# Fitting a minibinder to a Sphingomonas DUF1795 domain-containing protein

This site on the Sphingomonas DUF1795 domain-containing protein poses a mixed chemical problem. Hydrophobic side chains lie across a sheet, bordered by charged residues and a glycine-containing loop, so a binder has to cover greasy surface without stranding polar groups away from water.

Target sequence: MEIACAEGWADRSMLVLTAPPGASGIAANLVVTRDVLAGGGQAPADIARRIEAHVEGEITRWKGKPGYAELMRRHATPDLPTAEMRLVWTDGAEPLAQWLSFLPAAPDTVVIAAATAPRGDMAALEPQFHAMLETLRLT

Starting binder: MISKKSKKDIKKLRKLMRKMLKKKRKGENLHIEDIVELVLLMSKLKKNGVPIDFKKYLQKINF

Structure prediction before any mutation:
Amino acid sequence: MEIACAEGWADRSMLVLTAPPGASGIAANLVVTRDVLAGGGQAPADIARRIEAHVEGEITRWKGKPGYAELMRRHATPDLPTAEMRLVWTDGAEPLAQWLSFLPAAPDTVVIAAATAPRGDMAALEPQFHAMLETLRLT
Amino acid sequence: MISKKSKKDIKKLRKLMRKMLKKKRKGENLHIEDIVELVLLMSKLKKNGVPIDFKKYLQKINF
């Protein structure tokens, strides 16, 4: 199902997809949303720098969570101005893993995809998260 | 039958919703970490048998 966004209107939509609950009772999920990409400049190096600044802000918000650890981070570069990171944290007694992707879209927009799952389920769910994200169309 | 843990999660849900709706009224974008927290809270409450209309909550924060 698709709907066109009128010219001059802002697309503020978000996407939330949930899997059936696993053994822990927590449903793995994929959240896709938009945020303002701050800073200036539209050259690839400008976009990469602006993405990196956004990622640093996100890390500040995530690293306060119990049991936070960064597992991997791929930085945005002028040749590939997207970023991603993998992290873990604990929600109460529930160990979680997350895979975040940061995708520049439109002149001042970043699309953020967050794949979240119980830590023990992430490896099995990874192909499904990849398949879903491969269908994502940035406009 | 609502446990003490579920009552705490419901309180967190209400607080998070107030925060997110305030941002929506201001025309500000919602932060991805808050949306993820909302989804996780709803998942935990559903697991524990709390009758929460998850579609209604998601519709309130989506444009």
């Amino acid at each position: 199902m698709e709907i066109a966004c009128a010219e001059g209107w802002a697309d503020r939509s978000m996407l939330v997809l949930t899997a059936p609950p696993g053994a822990s009772g927590i449903a793995a999920n994929l959240v896709v949303t938009r945020d303002v990409l701050a800073g200036g400049g539209q050259a690839p190096a400008d976009i990469a720098r602006r993405i990196e600044a956004h990622v640093e802000g996100e890390i500040t918000r995530w690293k306060g969570k119990p049991g936070y650890a960064e597992l991997m981070r791929r930085h945005a570069t002028p040749d590939l101005p997207t970023a991603e990171m993998r992290l873990v944290w604990t929600d109460g007694a529930e160990p979680l893993a997350q895979w975040l992707s940061f995708l520049p879209a439109a002149p001042d927009t970043v699309v953020i995809a967050a794949a979240t799952a119980p830590r023990g389920d992430m490896a099995a769910l990874e192909p499904q998260f990849h398949a879903m994200l491969e269908t994502l169309r940035l406009t | 039958m609502i446990s003490k843990k579920s009552k705490k999660d419901i309180k967190k849900l209400r607080k998070l919703m107030r925060k997110m709706l305030k941002k929506k009224r201001k025309g500000e974008n919602l932060h991805i970490e808050d949306i993820v927290e909302l989804v996780l809270l709803m998942s935990k409450l559903k697991k524990n048998g709390v009758p929460i209309d998850f579609k209604k909550y998601l519709q309130k924060i989506n444009f």

All structures and binding outcomes here were computed, not measured. Each round altered the best design so far, called the template. Residues belong to the binder unless marked as the target's.

## Round 1: N29R+H31E+M42A

In the loop before helix 2, N29 hydrogen-bonded to target R12 and H31 touched target R61. M42, in helix 2, had no steady partner. The likely effect of these changes was neither stronger nor weaker predicted binding, so the template stayed. R29 lost the hydrogen bond. E31 formed a salt bridge with target R61, perhaps offset by repulsion from target D35 and E58.

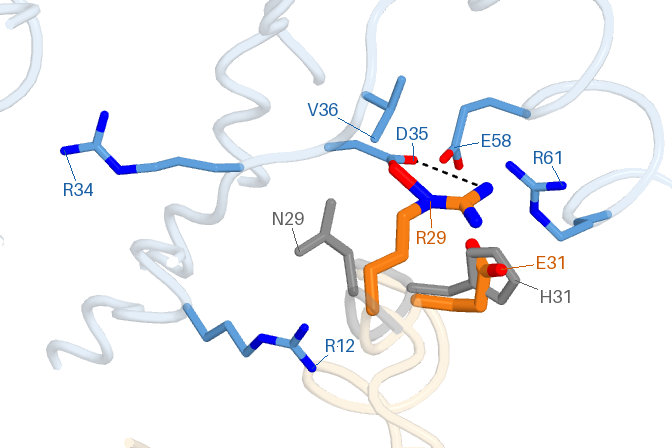
N29R+H31E near target R12, D35 and R61, with old side chains gray, new ones orange and target residues blue. In every panel, a dashed line is a polar contact in that particular model; the description keeps to bonds found in a majority of the models.

## Round 2: E28D+I32V+E33T

Loop residue E28 grazed target R12. In helix 2, I32 rested on target V31, T33, I112 and A114, while E33 paired with target R61. Assessed computationally, the variant performed like the template and was set aside. V32 lost target V31 and A114. Threonine gave up the salt bridge but removed a charge near target E58, possibly compensating.

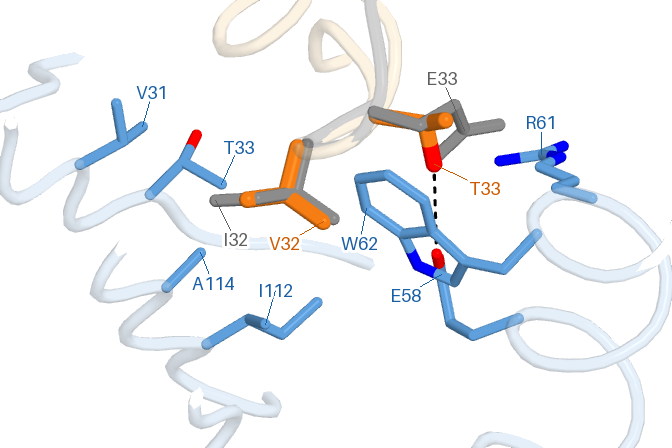
I32V+E33T beside target V31, R61 and I112.

## Round 3: N29Q+E33P+N62S

N29 and E33 engaged target R12 and R61, respectively, and N62, near the C-terminus, hydrogen-bonded to the backbone of target M14. Predicted affinity worsened sharply, and the binder could not be placed reliably. Proline may have distorted the start of helix 2, though its effect was not isolated.

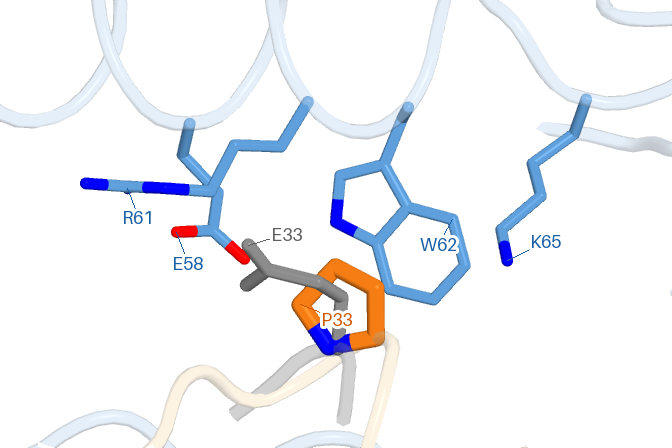
E33P near target E58, R61 and W62.

## Round 4: E28S+S43D

E28 brushed target R12, and S43, in helix 2, hydrogen-bonded to the backbone of target A27. It would seem that this pair left modelled affinity lower. D43 kept that bond, but K44 lost target I26 and K47 lost target S24. A carboxylate may sit poorly among the target loop's carbonyls.

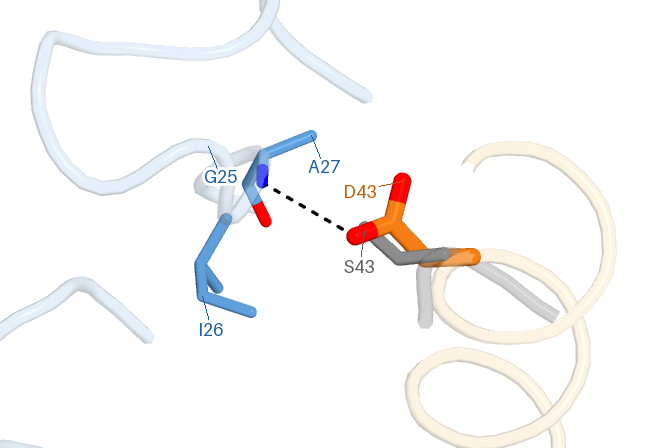
S43D beside target G25, I26 and A27.

## Round 5: N29R+L40I+K47H

N29 contacted target R12 and D35. Along helix 2, L40 lay against target W89 and L96, and K47 against target S24 and G25. Per the model, these changes probably boosted affinity, and they entered the template.

R29 touched target D35 and V36, I40 met target I26 and W89, and H47 kept target G25. S43 gained a hydrogen bond to the backbone of target G25, and E37 a salt bridge with target K65. Helix 2 may have seated better.

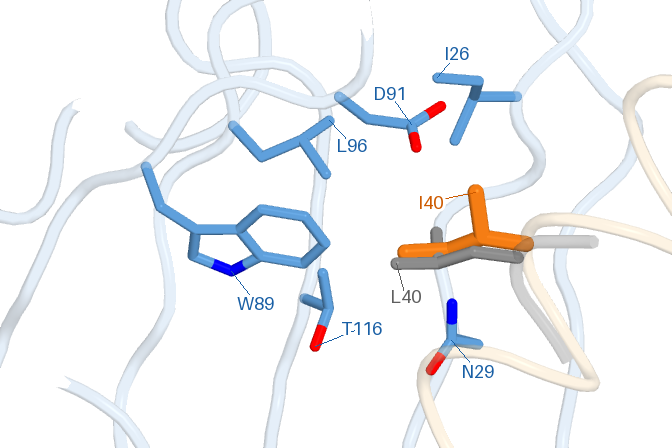
L40I among target I26, W89 and L96.

## Round 6: E33P+I40N

E33 leaned on target R61 and W62, and I40 on target I26 and W89. The prediction for this pair was strongly unfavorable, with no dependable binding geometry. Either the proline or a polar amide among hydrophobic neighbors could have been responsible.

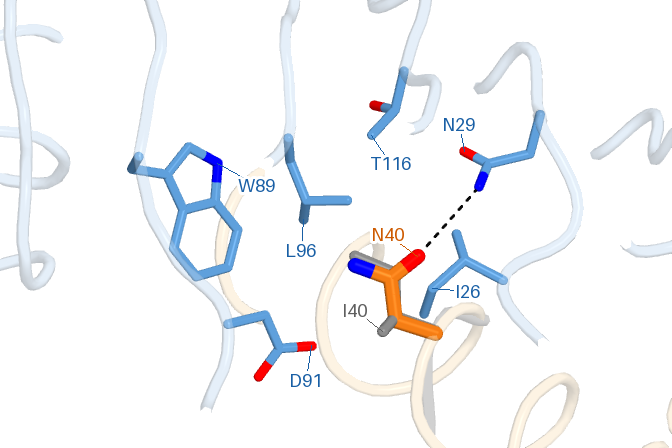
I40N near target I26, W89 and L96.

## Round 7: E28M+I40V+K44E

E28 now had no steady partner, I40 touched target I26 and W89, and K44, in helix 2, paired with target D91. The likely effect was much weaker predicted binding. M28 found no partner, V40 traded target W89 for target D91 and L96, and E44 faced target D91. Turning attraction into repulsion plausibly contributed.

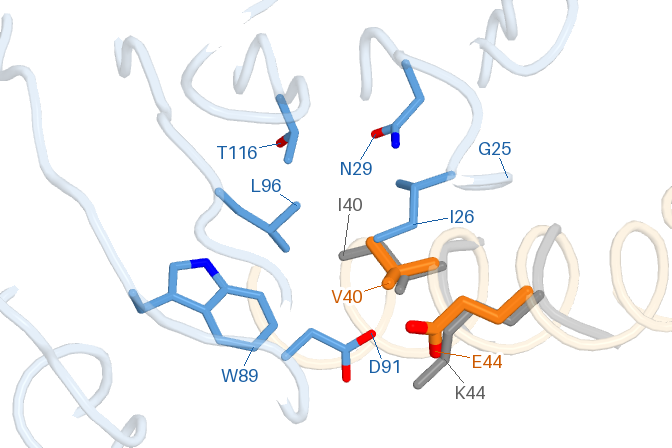
I40V+K44E beside target I26, D91 and L96.

## Round 8: I40T+S43A+K44E

I40 and K44 both touched target I26, while S43 hydrogen-bonded to the backbone of target G25 and A27. When assessed, the variant was predicted to underperform the template badly, and no convincing complex emerged. Reduced hydrophobicity, the missing serine hydroxyl and the reversed charge could all have mattered.

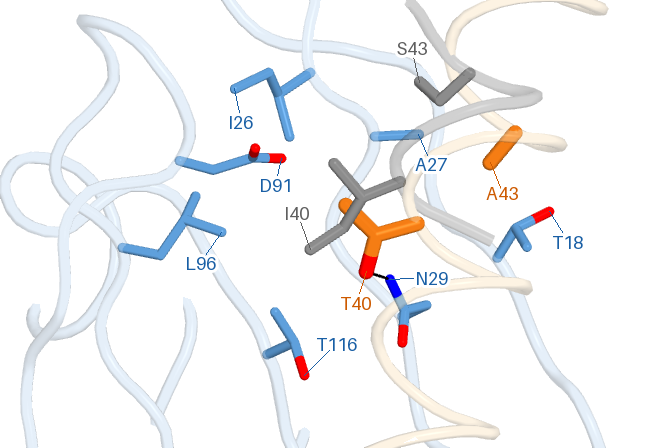
I40T+S43A near target I26, A27 and L96.

## Round 9: L30R+K44H

Loop residue L30 lacked a steady contact, whereas K44 engaged target I26 and D91. Computed affinity worsened. R30 reached target M14 and the backbone of target R12, but H44 touched only target G25. Losing the lysine's interactions may have outweighed those gains.

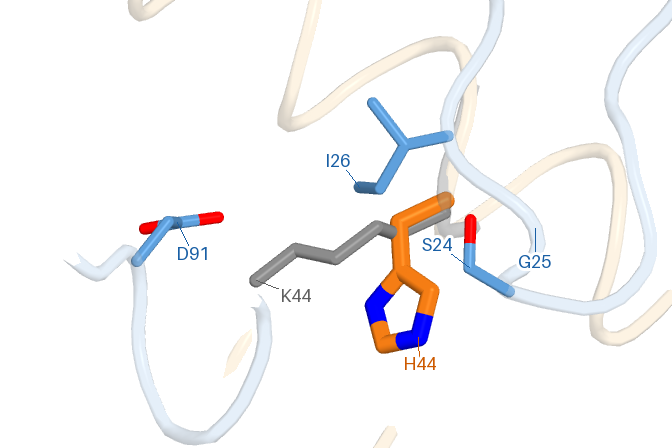
K44H beside target G25, I26 and D91.

## Round 10: G27S+E33L+N62S

Loop residue G27 skimmed target R12, E33 paired with target R61 close to target E58, and N62 touched target M14. These changes seemed to leave predicted affinity higher, and all were carried forward.

The serines made little contact, but L33 nestled against target R61, W62, K65 and W89. Leucine probably suited the tryptophan rings and the hydrocarbon stems of the basic residues, while avoiding repulsion from target E58.

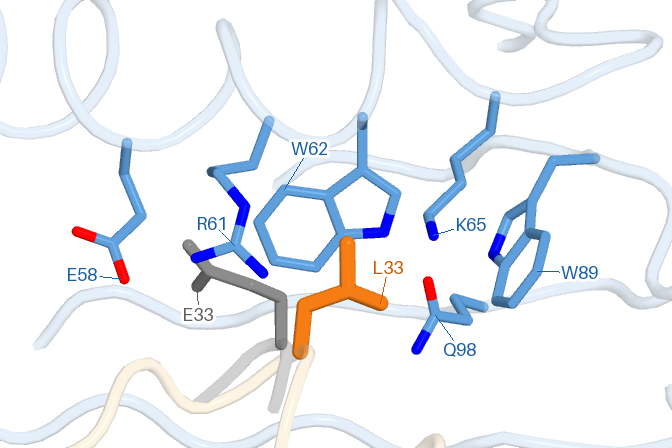
E33L among target R61, W62, K65 and W89.

## Round 11: K12R+E37M

K12, in helix 1, had no lasting contact. E37, in helix 2, paired with target K65 and touched target W89. Per the model, affinity probably rose, making this the template. The new arginine formed a salt bridge with target D91, and M37 stayed on target W89, whose ring may prefer a nonpolar neighbor. Either could explain the gain.

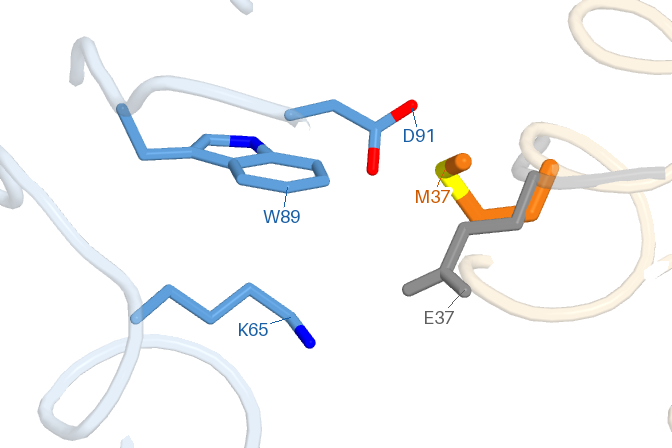
E37M beside target K65, W89 and D91.

## Round 12: V36I+M37E+H47K

V36, in helix 2, sat on target V31 and T116, M37 on target W89, and H47 on target G25. The combination was computed to be highly unfavorable. I36 kept the same partners, K47 regained target S24, and E37 swapped target W89 for a salt bridge with target K65. Crowding at 36 or lost tryptophan packing may have hurt.

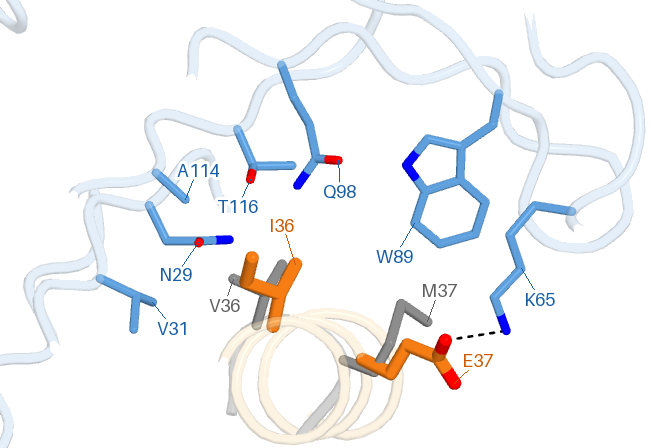
V36I+M37E near target V31, K65, W89 and T116.

## Round 13: H31E+V36Y

H31 hydrogen-bonded to target E58 and R61, and V36 contacted target V31 and T116. The expected effect was far weaker binding. E31 paired with target R61 and Y36 hydrogen-bonded to target Q98, but L33 lost target W62 and I40 lost target L96. The bulky ring may have displaced helix 2.

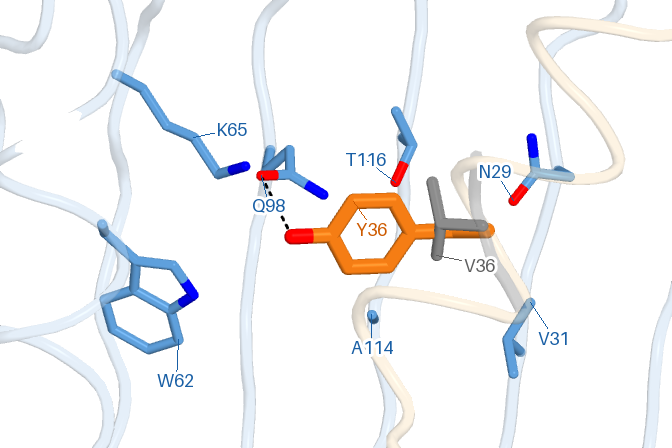
V36Y among target V31, Q98 and A114.

## Round 14: M42A+F54M

Neither M42 nor F54, in helix 3, touched the target consistently. On assessment, the variant was predicted to outperform the template and replaced it. A42 remained without a partner, M54 grazed target T18, and L33 regained target K65. These small shifts do not clearly explain the gain.

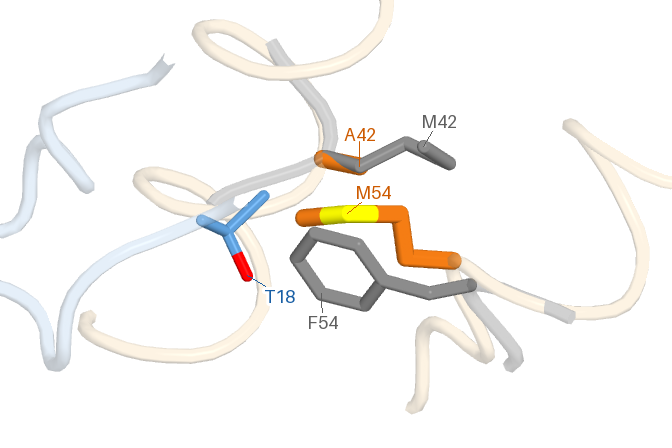
M42A+F54M with target T18.

## Round 15: L33M+M37S+L58M

L33 rested against target W62 and K65, M37 against target W89, and L58, in helix 3, against target V16. Modelled affinity worsened greatly. M33 additionally reached target W89 and Q98, and M58 kept its partner, but S37 scarcely reached target W89. That lost packing, along with a broken salt bridge between D34 and target R61, may account for the drop.

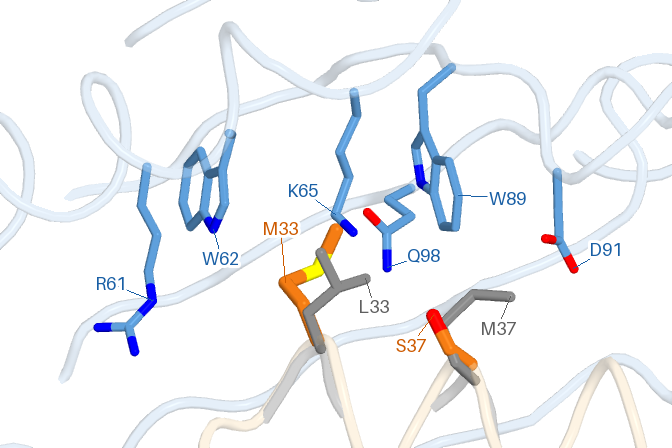
L33M+M37S beside target W62, K65 and W89.

## Round 16: L33Y+V39Y

L33 touched target W62 and K65, while V39, in helix 2, touched target N29. It would seem that the tyrosines left predicted affinity much lower. Y33 added target R61 and W89, and Y39 met target V16 and T18, but H31's hydrogen bonds rearranged and I32 lost target A113. The rings may have been too large.

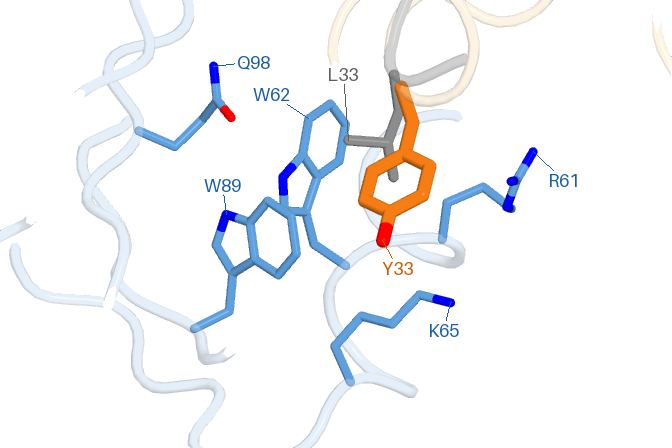
L33Y among target R61, W62 and W89.

## Round 17: R29I+I35M

R29 lay against target D35, and I35, in helix 2, against target M14 and V31. Per the model, this pair probably lowered affinity substantially. Both replacements kept those partners, so the direct contacts offer little explanation. Elsewhere, K44 lost its backbone hydrogen bond with target G25 and I61 lost target M14, suggesting a broader shift.

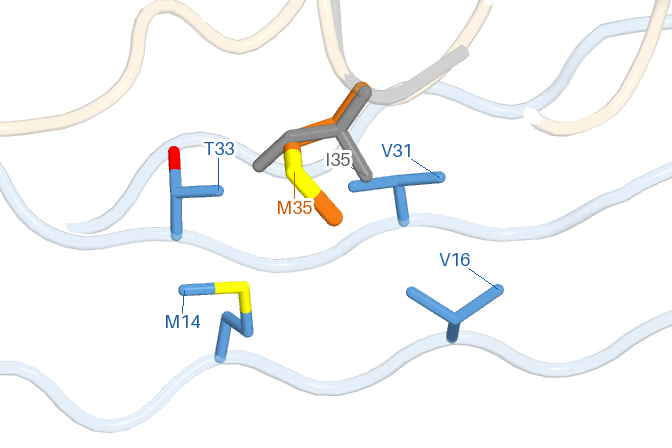
I35M beside target M14 and V31.

## The resulting design

The best design came from round 14 and was predicted to bind far better than the start. It carried K12R+G27S+N29R+E33L+E37M+L40I+M42A+K47H+F54M+N62S.

Final binder: MISKKSKKDIKRLRKLMRKMLKKKRKSERLHILDIVMLVILASKLKHNGVPIDMKKYLQKISF

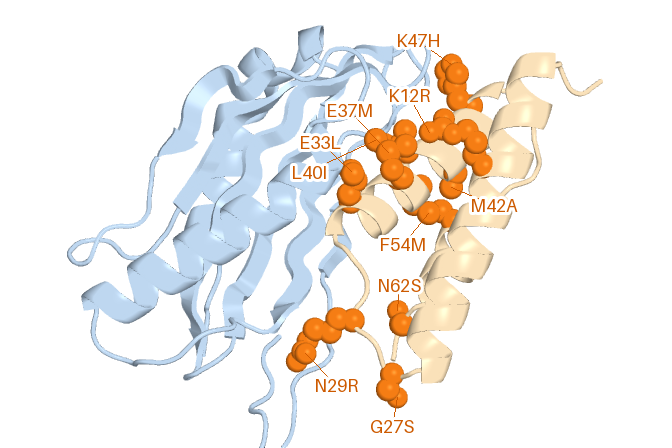
The final complex, with the target pale blue, the binder pale orange and changed side chains as orange spheres.

## What this target wants

The predictions favored a closely fitted hydrophobic face on helix 2: I32, I35, V36 and V39 on the target's sheet, L33 on target W62, M37 on target W89, and I40 between target I26 and L96. Around it, they favored polar partners: H31 for target E58 and R61, D34 for target R61, and binder R12 for target D91, with S43, K44 and H47 along the target's loop.

Because changes came in groups, the warnings are tentative. The predictions disfavored designs with proline at 33, tyrosine at 33 or 39, extra bulk at 36, polar residues at 37 or 40, and acids at 43 or 44. Larger side chains often reached more of the target without improving predicted binding, so preserving the fit of the whole helix looked more useful than adding contacts.